# Shaping a minibinder for a general stress protein

Target sequence: MDEKEIKKASLELLESAAAAYVTTIDHEGYPQTRCMFNLRNKRKFPKLVEIFENHTDDFMVLFTTNTSSSKISQIKKNPAVCAYYCKPDEFHGLMLSGNVEIVDDHRVREQIWHEGWERYYATGPNDPDHTVLRFLPTKAKGWYKGQAFKFEFTSTKRE

Starting binder sequence: DDFDYKSMQLLQKKTNEDGIIFSKYLIKDKDGKKYYLSVLYDPKTKELVAMAMPVEDGKPKPVKVDFKYLQ

Predicted starting complex, target first:
């Protein structure tokens, strides 16, 4: 199974997984994992597809989260994260590793906004408790068709 | 910034491990119109960022709030 096939299947998994399982490192050095919205899911977030398809890195991910959450404090001290996606019934898993950054741009907060998020961010996209994270993974590992795989990301710039 | 602070009701308050305080309120203006008020406050720097959203119709707006009115 070649790298092109694995990358294609991995992107399809990223675009269809129900959730993202994101791990940060706490101040004591322990991993902390929680479920986050998978904004790459094309069926759940069709309005965001253009943002991701226009990005030079095929596996770029955005997250929405509370500014006041412990994960933001952890990321500010250690930006290393893992984002995991899976379809357990298909035995297909994808772990993306790299550094995450806090996006300080109100236009990005507005672009990703979805109706109903007022229950999490009562004053809208620019609620002070609304933070957007951007994740550009550098490594991938996973399981597909009975085989472990790994690959590294390089820039996908225009030829 | 024309809020009736006697009408303020605390809906949520949380302090993270860095000491950053998030609070959410229901508050009325002087005309009795209701707003959600979200406030993020850093006691180390004394920086305060607040946003108000009409409960019914309207757009959110940044607002100024003095920390002394917060619970």
């Amino acid at each position: 199974m070649d790298e092109k096939e694995i990358k294609k299947a991995s992107l399809e998994l990223l675009e269809s997984a129900a959730a993202a399982y994101v791990t940060t490192i706490d101040h004591e050095g322990y991993p902390q994992t929680r479920c986050m919205f998978n904004l790459r899911n094309k069926r759940k977030f069709p309005k965001l597809v253009e943002i991701f398809e226009n990005h030079t890195d095929d596996f770029m991910v955005l997250f929405t989260t509370n500014t006041s959450s412990s994960k933001i404090s952890q990321i500010k001290k250690n930006p290393a994260v893992c984002a995991y996606y899976c379809k357990p019934d298909e035995f297909h898993g994808l772990m993306l590793s790299g550094n995450v950054e806090i996006v300080d741009d109100h236009r990005v907060r507005e672009q990703i906004w979805h109706e109903g998020w007022e229950r999490y961010y009562a004053t809208g996209p620019n609620d002070p408790d609304h933070t957007v994270l951007r994740f550009l993974p550098t490594k991938a590992k996973g399981w597909y068709k009975g085989q472990a795989f790994k690959f590294e990301f390089t820039s996908t710039k225009r030829e | 910034d024309d809020f009736d602070y006697k009408s303020m009701q605390l809906l949520q308050k949380k302090t993270n491990e860095d000491g950053i305080i998030f609070s959410k309120y229901l508050i009325k203006d002087k005309d009795g119109k209701k707003y959600y008020l979200s406030v993020l406050y850093d006691p180390k720097t004394k920086e305060l960022v607040a946003m108000a959203m009409p409960v019914e119709d309207g757009k959110p707006k940044p607002v100024k709030v003095d920390f002394k009115y917060l619970q």

The target is a general stress protein with an FMN-binding split barrel domain. The site consists mostly of loop residues (Thr67, Ser68, Ala122, Thr123 and Asn126 to Asp129), along with Asn66 in a strand and Ser70 and Ser73 in a helix. The 71-residue binder faces it with four strands and a loop. All structures and outcomes here are computed predictions, not laboratory measurements.

## Step 1. Position 36

Problem: In the model, does Tyr36Lys tighten or loosen the complex?

Solution: It tightens the modelled complex and is kept. In the binder's third strand, Tyr36 rests against the target's Ala122, whereas lysine only grazes Ala122 and Thr123. The benefit may lie in how the rest settles. Binder Lys14 gains a hydrogen bond to the Ser68 backbone, Phe22 meets Thr67, and Ser38 meets Thr123. Meanwhile, binder Asn16 loses its hydrogen bond to Ser73, Leu40 leaves Thr67, and Val49 leaves Pro128.

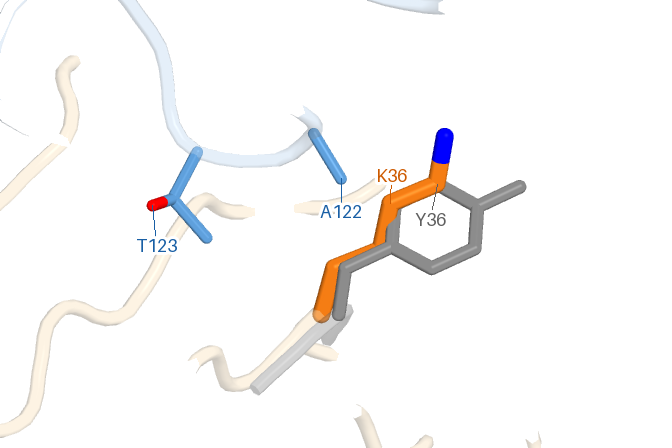
Tyr36Lys beside Ala122 and Thr123, with the old side chain gray, the new one orange and target residues blue. These views use one predicted model apiece and draw its polar contacts as dashes; some don't hold up in repeat predictions, and the text doesn't count them.

## Step 2. Positions 51 and 53

Problem: With Met51Pro and Met53Phe, how would the binder fare against the best design so far?

Solution: Likely far worse. In the fourth strand, Met51 lies against the target's Thr123, Asn126 and Pro128, and Met53 against Thr123. The variant has no reliable predicted placement. Proline lacks a backbone NH and may disrupt the strand, though phenylalanine could also contribute.

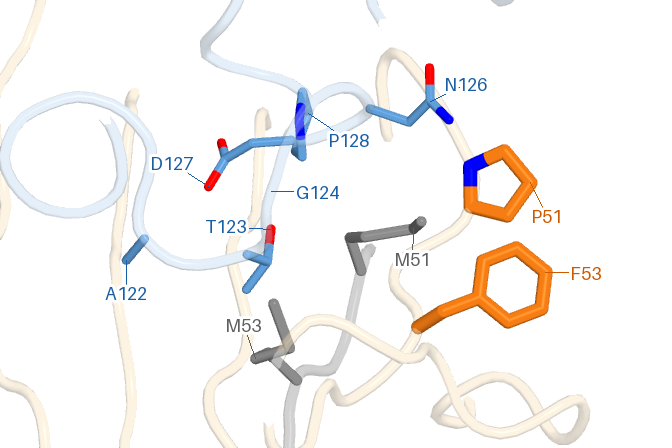
Met51Pro and Met53Phe laid onto the earlier design's pose, near target Thr123, Asn126 and Pro128.

## Step 3. Position 14

Problem: Is predicted binding weaker or stronger with Lys14Glu?

Solution: Weaker. From the first strand, Lys14 touches the target's Ser68 and hydrogen-bonds to its backbone, while glutamate hardly reaches it. A carboxylate cannot donate that bond, and its charge may suit a site containing Asp129 poorly.

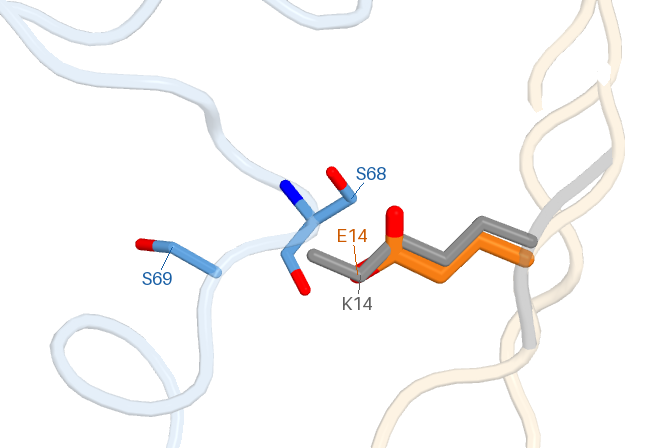
Lys14Glu near target Ser68 and Ser69.

## Step 4. Positions 14, 16 and 18

Problem: Are Lys14Gln, Asn16Thr and Asp18Gln together a predicted gain, loss or wash?

Solution: A loss. Gln14 keeps the bond to the target's Ser68 backbone and also bonds to its side chain, and Thr16 sits against Ser68 more firmly than Asn16 does. However, Gln18 drops the hydrogen bond that Asp18 makes from the binder's loop to target Ser73. Losing that bond, or the charge at position 14, may outweigh the additions.

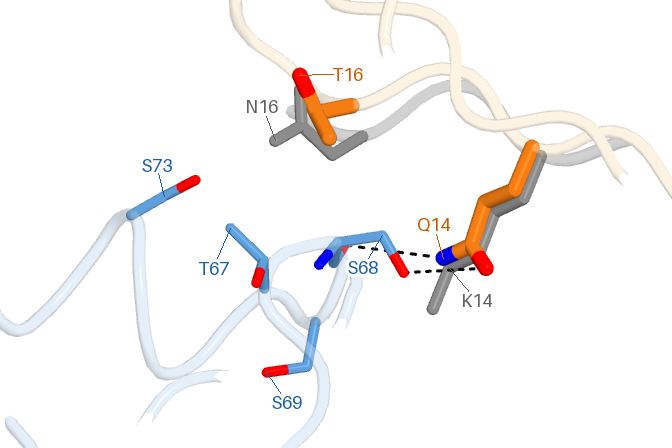
Lys14Gln and Asn16Thr near target Thr67, Ser68 and Ser73.

## Step 5. Positions 17 and 40

Problem: What do Glu17Asp and Leu40Met do to predicted affinity?

Solution: They raise it, and both carry forward. In the loop, the shorter Asp17 stays against the target's Ser73 but gives up glutamate's hydrogen bond to His27. In the third strand, Met40 covers target Pro128 as leucine does, and binder Val49 returns to that ring. Flexible methionine may allow better nonpolar packing, but neither substitution can be credited alone.

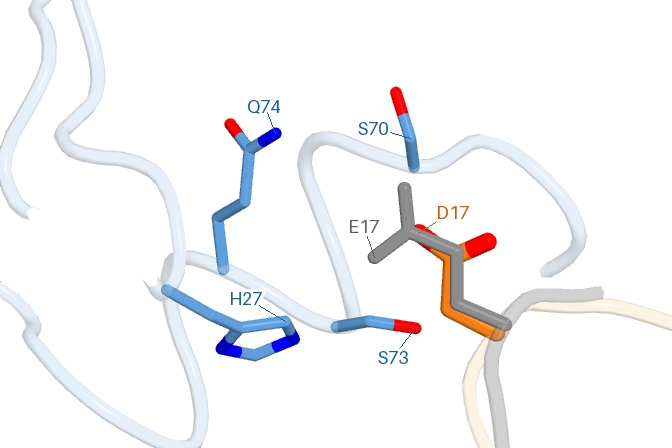
Glu17Asp near target His27, Ser70 and Ser73.

## Step 6. Position 15

Problem: Does Thr15Val tighten or loosen the modelled complex?

Solution: Neither, so Thr15 stays. The two side chains have similar shapes, both suit a strand, and neither makes lasting contact with the target.

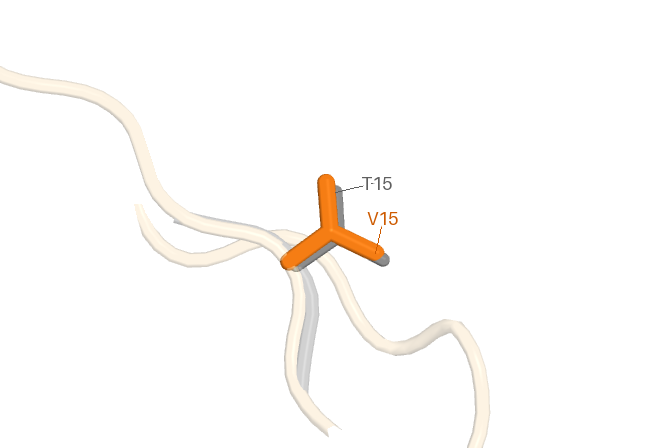
Thr15Val, with no target residue close enough to draw.

## Step 7. Positions 18 and 22

Problem: Were the binder to carry Asp18Arg and Phe22Ile, how would it compare with the best design so far?

Solution: Likely far worse. Asp18 hydrogen-bonds to the target's Ser73, and Phe22, in the second strand, spans Thr67, Ser68 and Asp129. The model cannot place the variant with confidence. Reversing the loop's charge and removing a broad aromatic face could each be responsible.

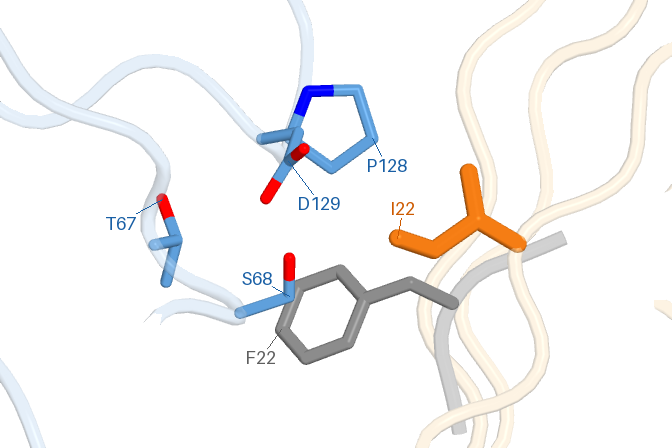
Phe22Ile near target Thr67, Ser68, Pro128 and Asp129.

## Step 8. Position 16

Problem: Is the binder expected to be weaker or stronger with Asn16Leu?

Solution: Weaker. Leucine touches the target's Ser68 just as asparagine does, but binder Asp18 loses its hydrogen bond to Ser73. A nonpolar side chain at this end of the first strand may unsettle the adjoining loop.

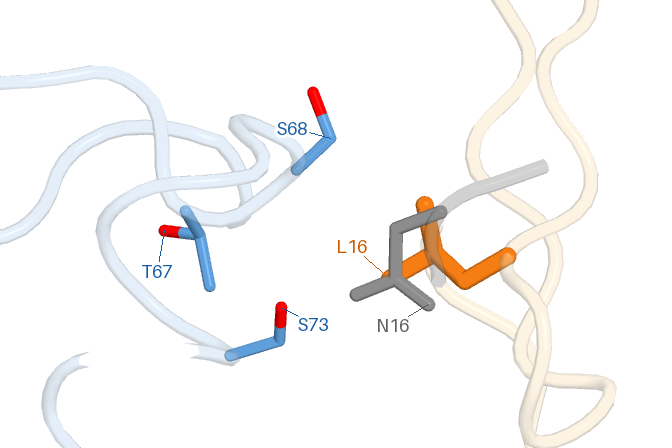
Asn16Leu near target Thr67, Ser68 and Ser73.

## Step 9. Positions 18 and 22

Problem: Do Asp18Leu and Phe22Tyr make a computed gain, loss or wash?

Solution: A large loss, with no dependable binding arrangement. Leucine cannot reproduce Asp18's hydrogen bond to the target's Ser73, and tyrosine adds a hydroxyl to the ring that meets Thr67, Ser68 and Asp129. This step alone cannot separate the effects.

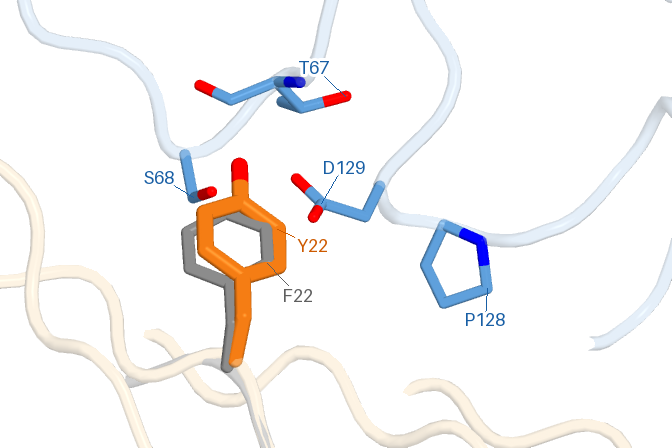
Phe22Tyr laid onto the earlier design's pose, near target Thr67, Ser68 and Asp129.

## Step 10. Positions 22 and 49

Problem: What do Phe22Tyr and Val49Arg do to modelled affinity?

Solution: They lower it. Tyr22 keeps phenylalanine's contacts, which hints that Asp18Leu is the greater trouble in step 9. In the fourth strand, valine's packing against target Pro128 gives way to an arginine near target Arg109, where the positive charges probably repel. Binder Ser38 also leaves Pro128, although Pro60 reaches Thr123.

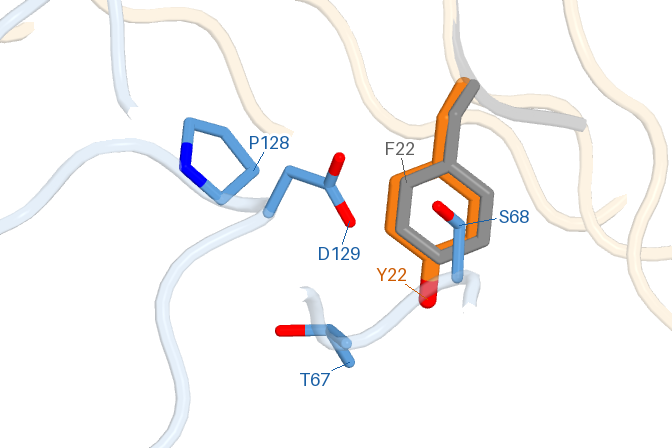
Phe22Tyr near target Thr67, Ser68, Pro128 and Asp129.

## Step 11. Position 16

Problem: In the model, does Asn16His tighten or loosen the complex?

Solution: It loosens the modelled complex greatly. Asparagine touches the target's Ser68, while histidine also reaches Ile72 and Ser73 and hydrogen-bonds to the Ser69 backbone. Binder Asp17 now bonds to Ser73, and Asp18 trades that serine for a salt bridge with Lys76. Binder Val49 leaves Pro128 as Pro60 meets Thr123.

The added contacts do not explain such a drop. As with Asn16Leu, the bond from Asp18 to Ser73 disappears, suggesting that asparagine helps position the loop.

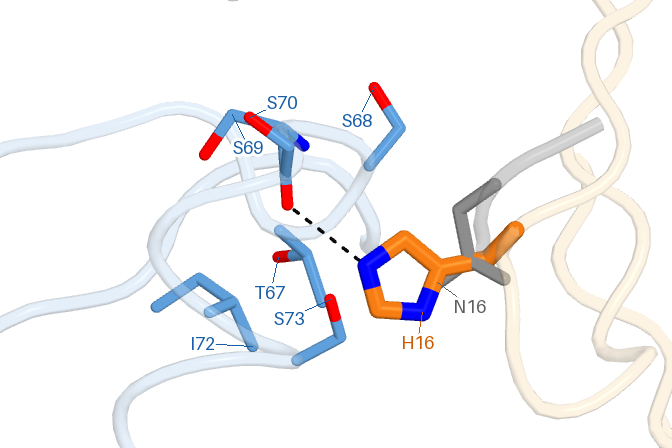
Asn16His near target Ser68, Ser69, Ile72 and Ser73.

## Step 12. Position 47

Problem: With Glu47Lys, how would the binder fare against the best design so far?

Solution: Likely on par, so Glu47 remains. Neither residue at this fourth-strand position steadily touches the target, which probably explains why reversing the charge matters so little.

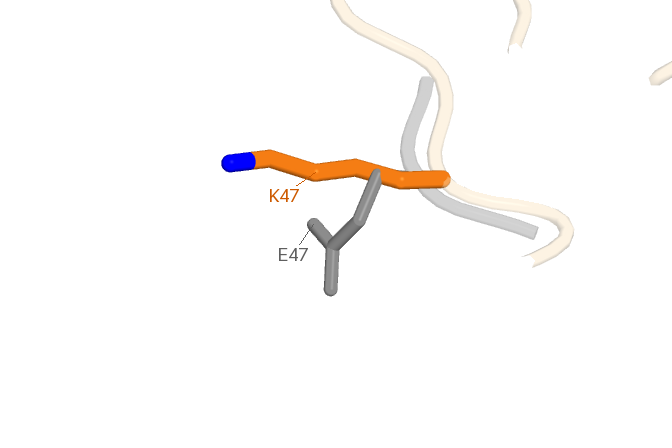
Glu47Lys, with no target residue close enough to draw.

## Step 13. Positions 36, 38 and 53

Problem: Is predicted binding weaker or stronger with Lys36Tyr, Ser38Leu and Met53Lys?

Solution: Much weaker, and the binder's placement becomes uncertain. Beforehand, Lys36 grazes the target's Ala122 and Thr123, and Met53 rests on Thr123. Ser38, in the third strand, fits against Thr123 and Pro128 while hydrogen-bonding to Asp127. Leucine is bulkier and cannot make that bond, so it is a plausible culprit, though the set also undoes step 1.

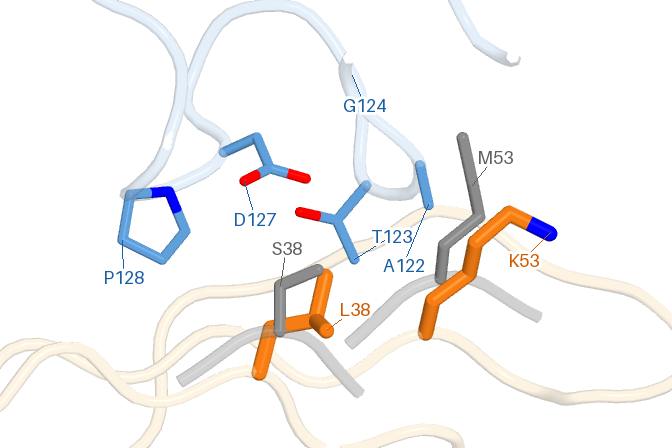
Ser38Leu and Met53Lys near target Thr123, Asp127 and Pro128.

## Step 14. Positions 49 and 51

Problem: Are Val49Gln and Met51Ala a predicted gain, loss or wash?

Solution: A wash, and neither is kept. Gln49 only brushes the target's Pro128, and Ala51 retains little of methionine's contact with Thr123, Asn126 and Pro128. New interactions may compensate: binder Lys14 forms a salt bridge with Asp129, Ser38 hydrogen-bonds to Thr123, and Pro60 meets Gly124.

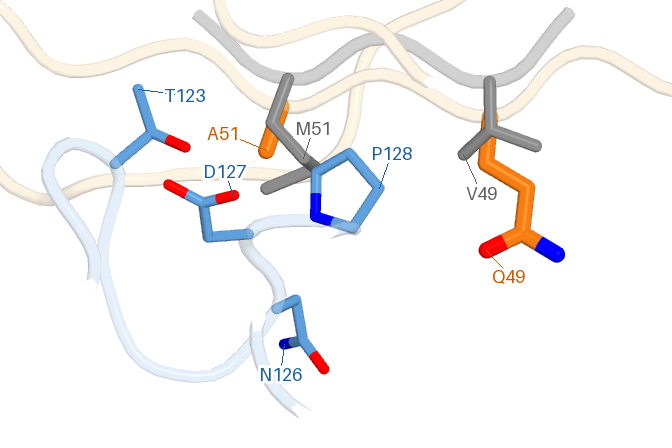
Val49Gln and Met51Ala near target Thr123, Asn126, Asp127 and Pro128.

## Step 15. Positions 23, 24 and 53

Problem: What do Ser23Thr, Lys24Leu and Met53Lys do to predicted affinity?

Solution: They raise it, and all three carry forward. In the second strand, position 23 stays clear of the target. Lys24 merely skims target Tyr120, whereas Leu24 settles against Ala122, a natural nonpolar partner. Lys53 touches Thr123 as methionine does, presumably through its hydrocarbon stem.

Binder Lys14 packs less against Ser68 but still hydrogen-bonds to it and gains a salt bridge with Asp129, while Pro60 meets Thr123. Leu24 is an appealing explanation, but its contribution is not isolated.

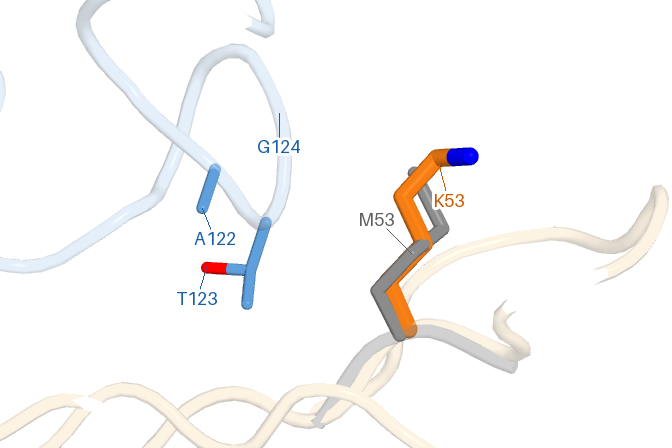
Met53Lys near target Ala122, Thr123 and Gly124.

## Step 16. Position 51

Problem: Does Met51Asp tighten or loosen the modelled complex?

Solution: It loosens it. Aspartate still touches the target's Thr123 and Asn126 and adds a hydrogen bond to Thr123, but loses Pro128. Since alanine is tolerated alongside Gln49, the cost may come less from lost bulk than from placing a negative charge in the interface near target Asp127.

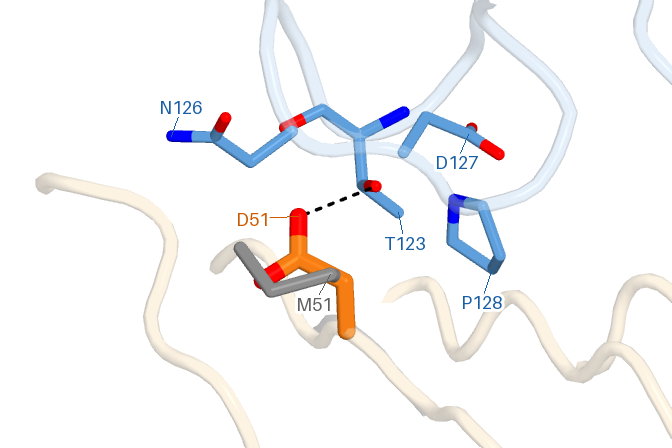
Met51Asp near target Thr123, Asn126, Asp127 and Pro128.

## Step 17. Position 14

Problem: Were the binder to carry Lys14Leu, how would it compare with the best design so far?

Solution: Likely worse. Leucine leans on the target's Ser68 but forfeits both lysine's hydrogen bond there and its salt bridge with Asp129. Together with the glutamate and glutamine variants, this suggests a preference for a positively charged hydrogen-bond donor.

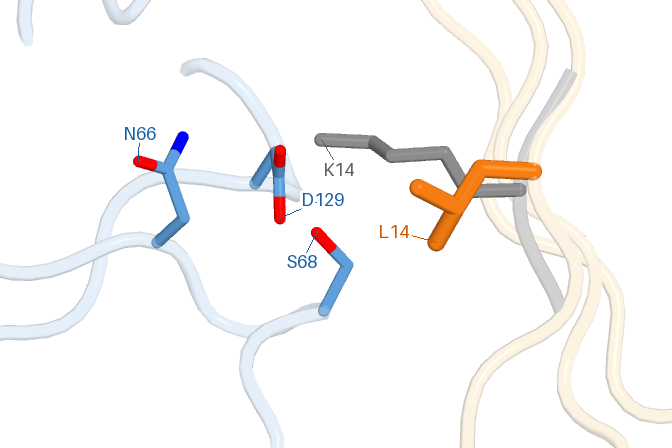
Lys14Leu near target Asn66, Ser68 and Asp129.

## The best design overall

The design from step 15 carries Glu17Asp, Ser23Thr, Lys24Leu, Tyr36Lys, Leu40Met and Met53Lys. It is predicted to bind far better than the starting design, and the model is confident in its interface.

Final binder sequence: DDFDYKSMQLLQKKTNDDGIIFTLYLIKDKDGKKYKLSVMYDPKTKELVAMAKPVEDGKPKPVKVDFKYLQ

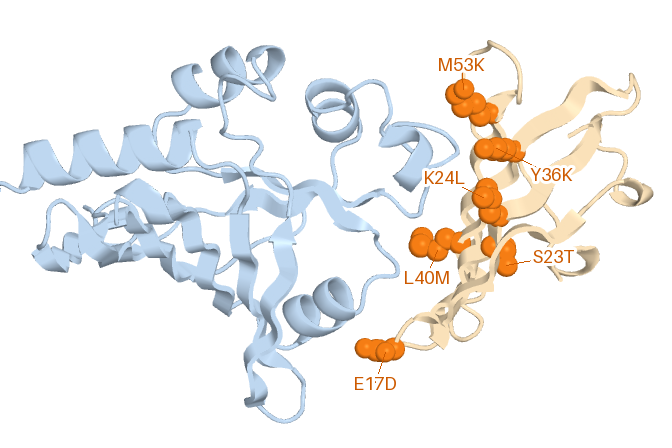
The final complex, with the target pale blue, the binder pale orange and side chains that differ from the start as orange spheres.

## What this target wants

Around the target's Ser68 and Ser73, the predictions favor well-placed polar side chains: binder Lys14 linking Ser68 and Asp129, Asn16 beside Ser68, and Asp18 bonding to Ser73. Binder Phe22 and Ser38 also seem worth keeping, the first for its aromatic face and the second as a small partner for target Asp127, although neither is changed alone.

Elsewhere, the favored design relies on packing. Binder Leu24 meets Ala122, Met40, Val49 and Met51 gather around Pro128, and Lys53 and Pro60 rest on Thr123. Lysine is preferred to tyrosine at position 36, while positions 15 and 47 tolerate the substitutions tried.

The predictions argue against glutamate or leucine at binder position 14, leucine or histidine at 16, and aspartate at 51. Less directly, they discourage replacing Asp18 or placing leucine at 38, arginine at 49 or proline at 51. They favor preserving the polar anchors over adding contacts that displace them.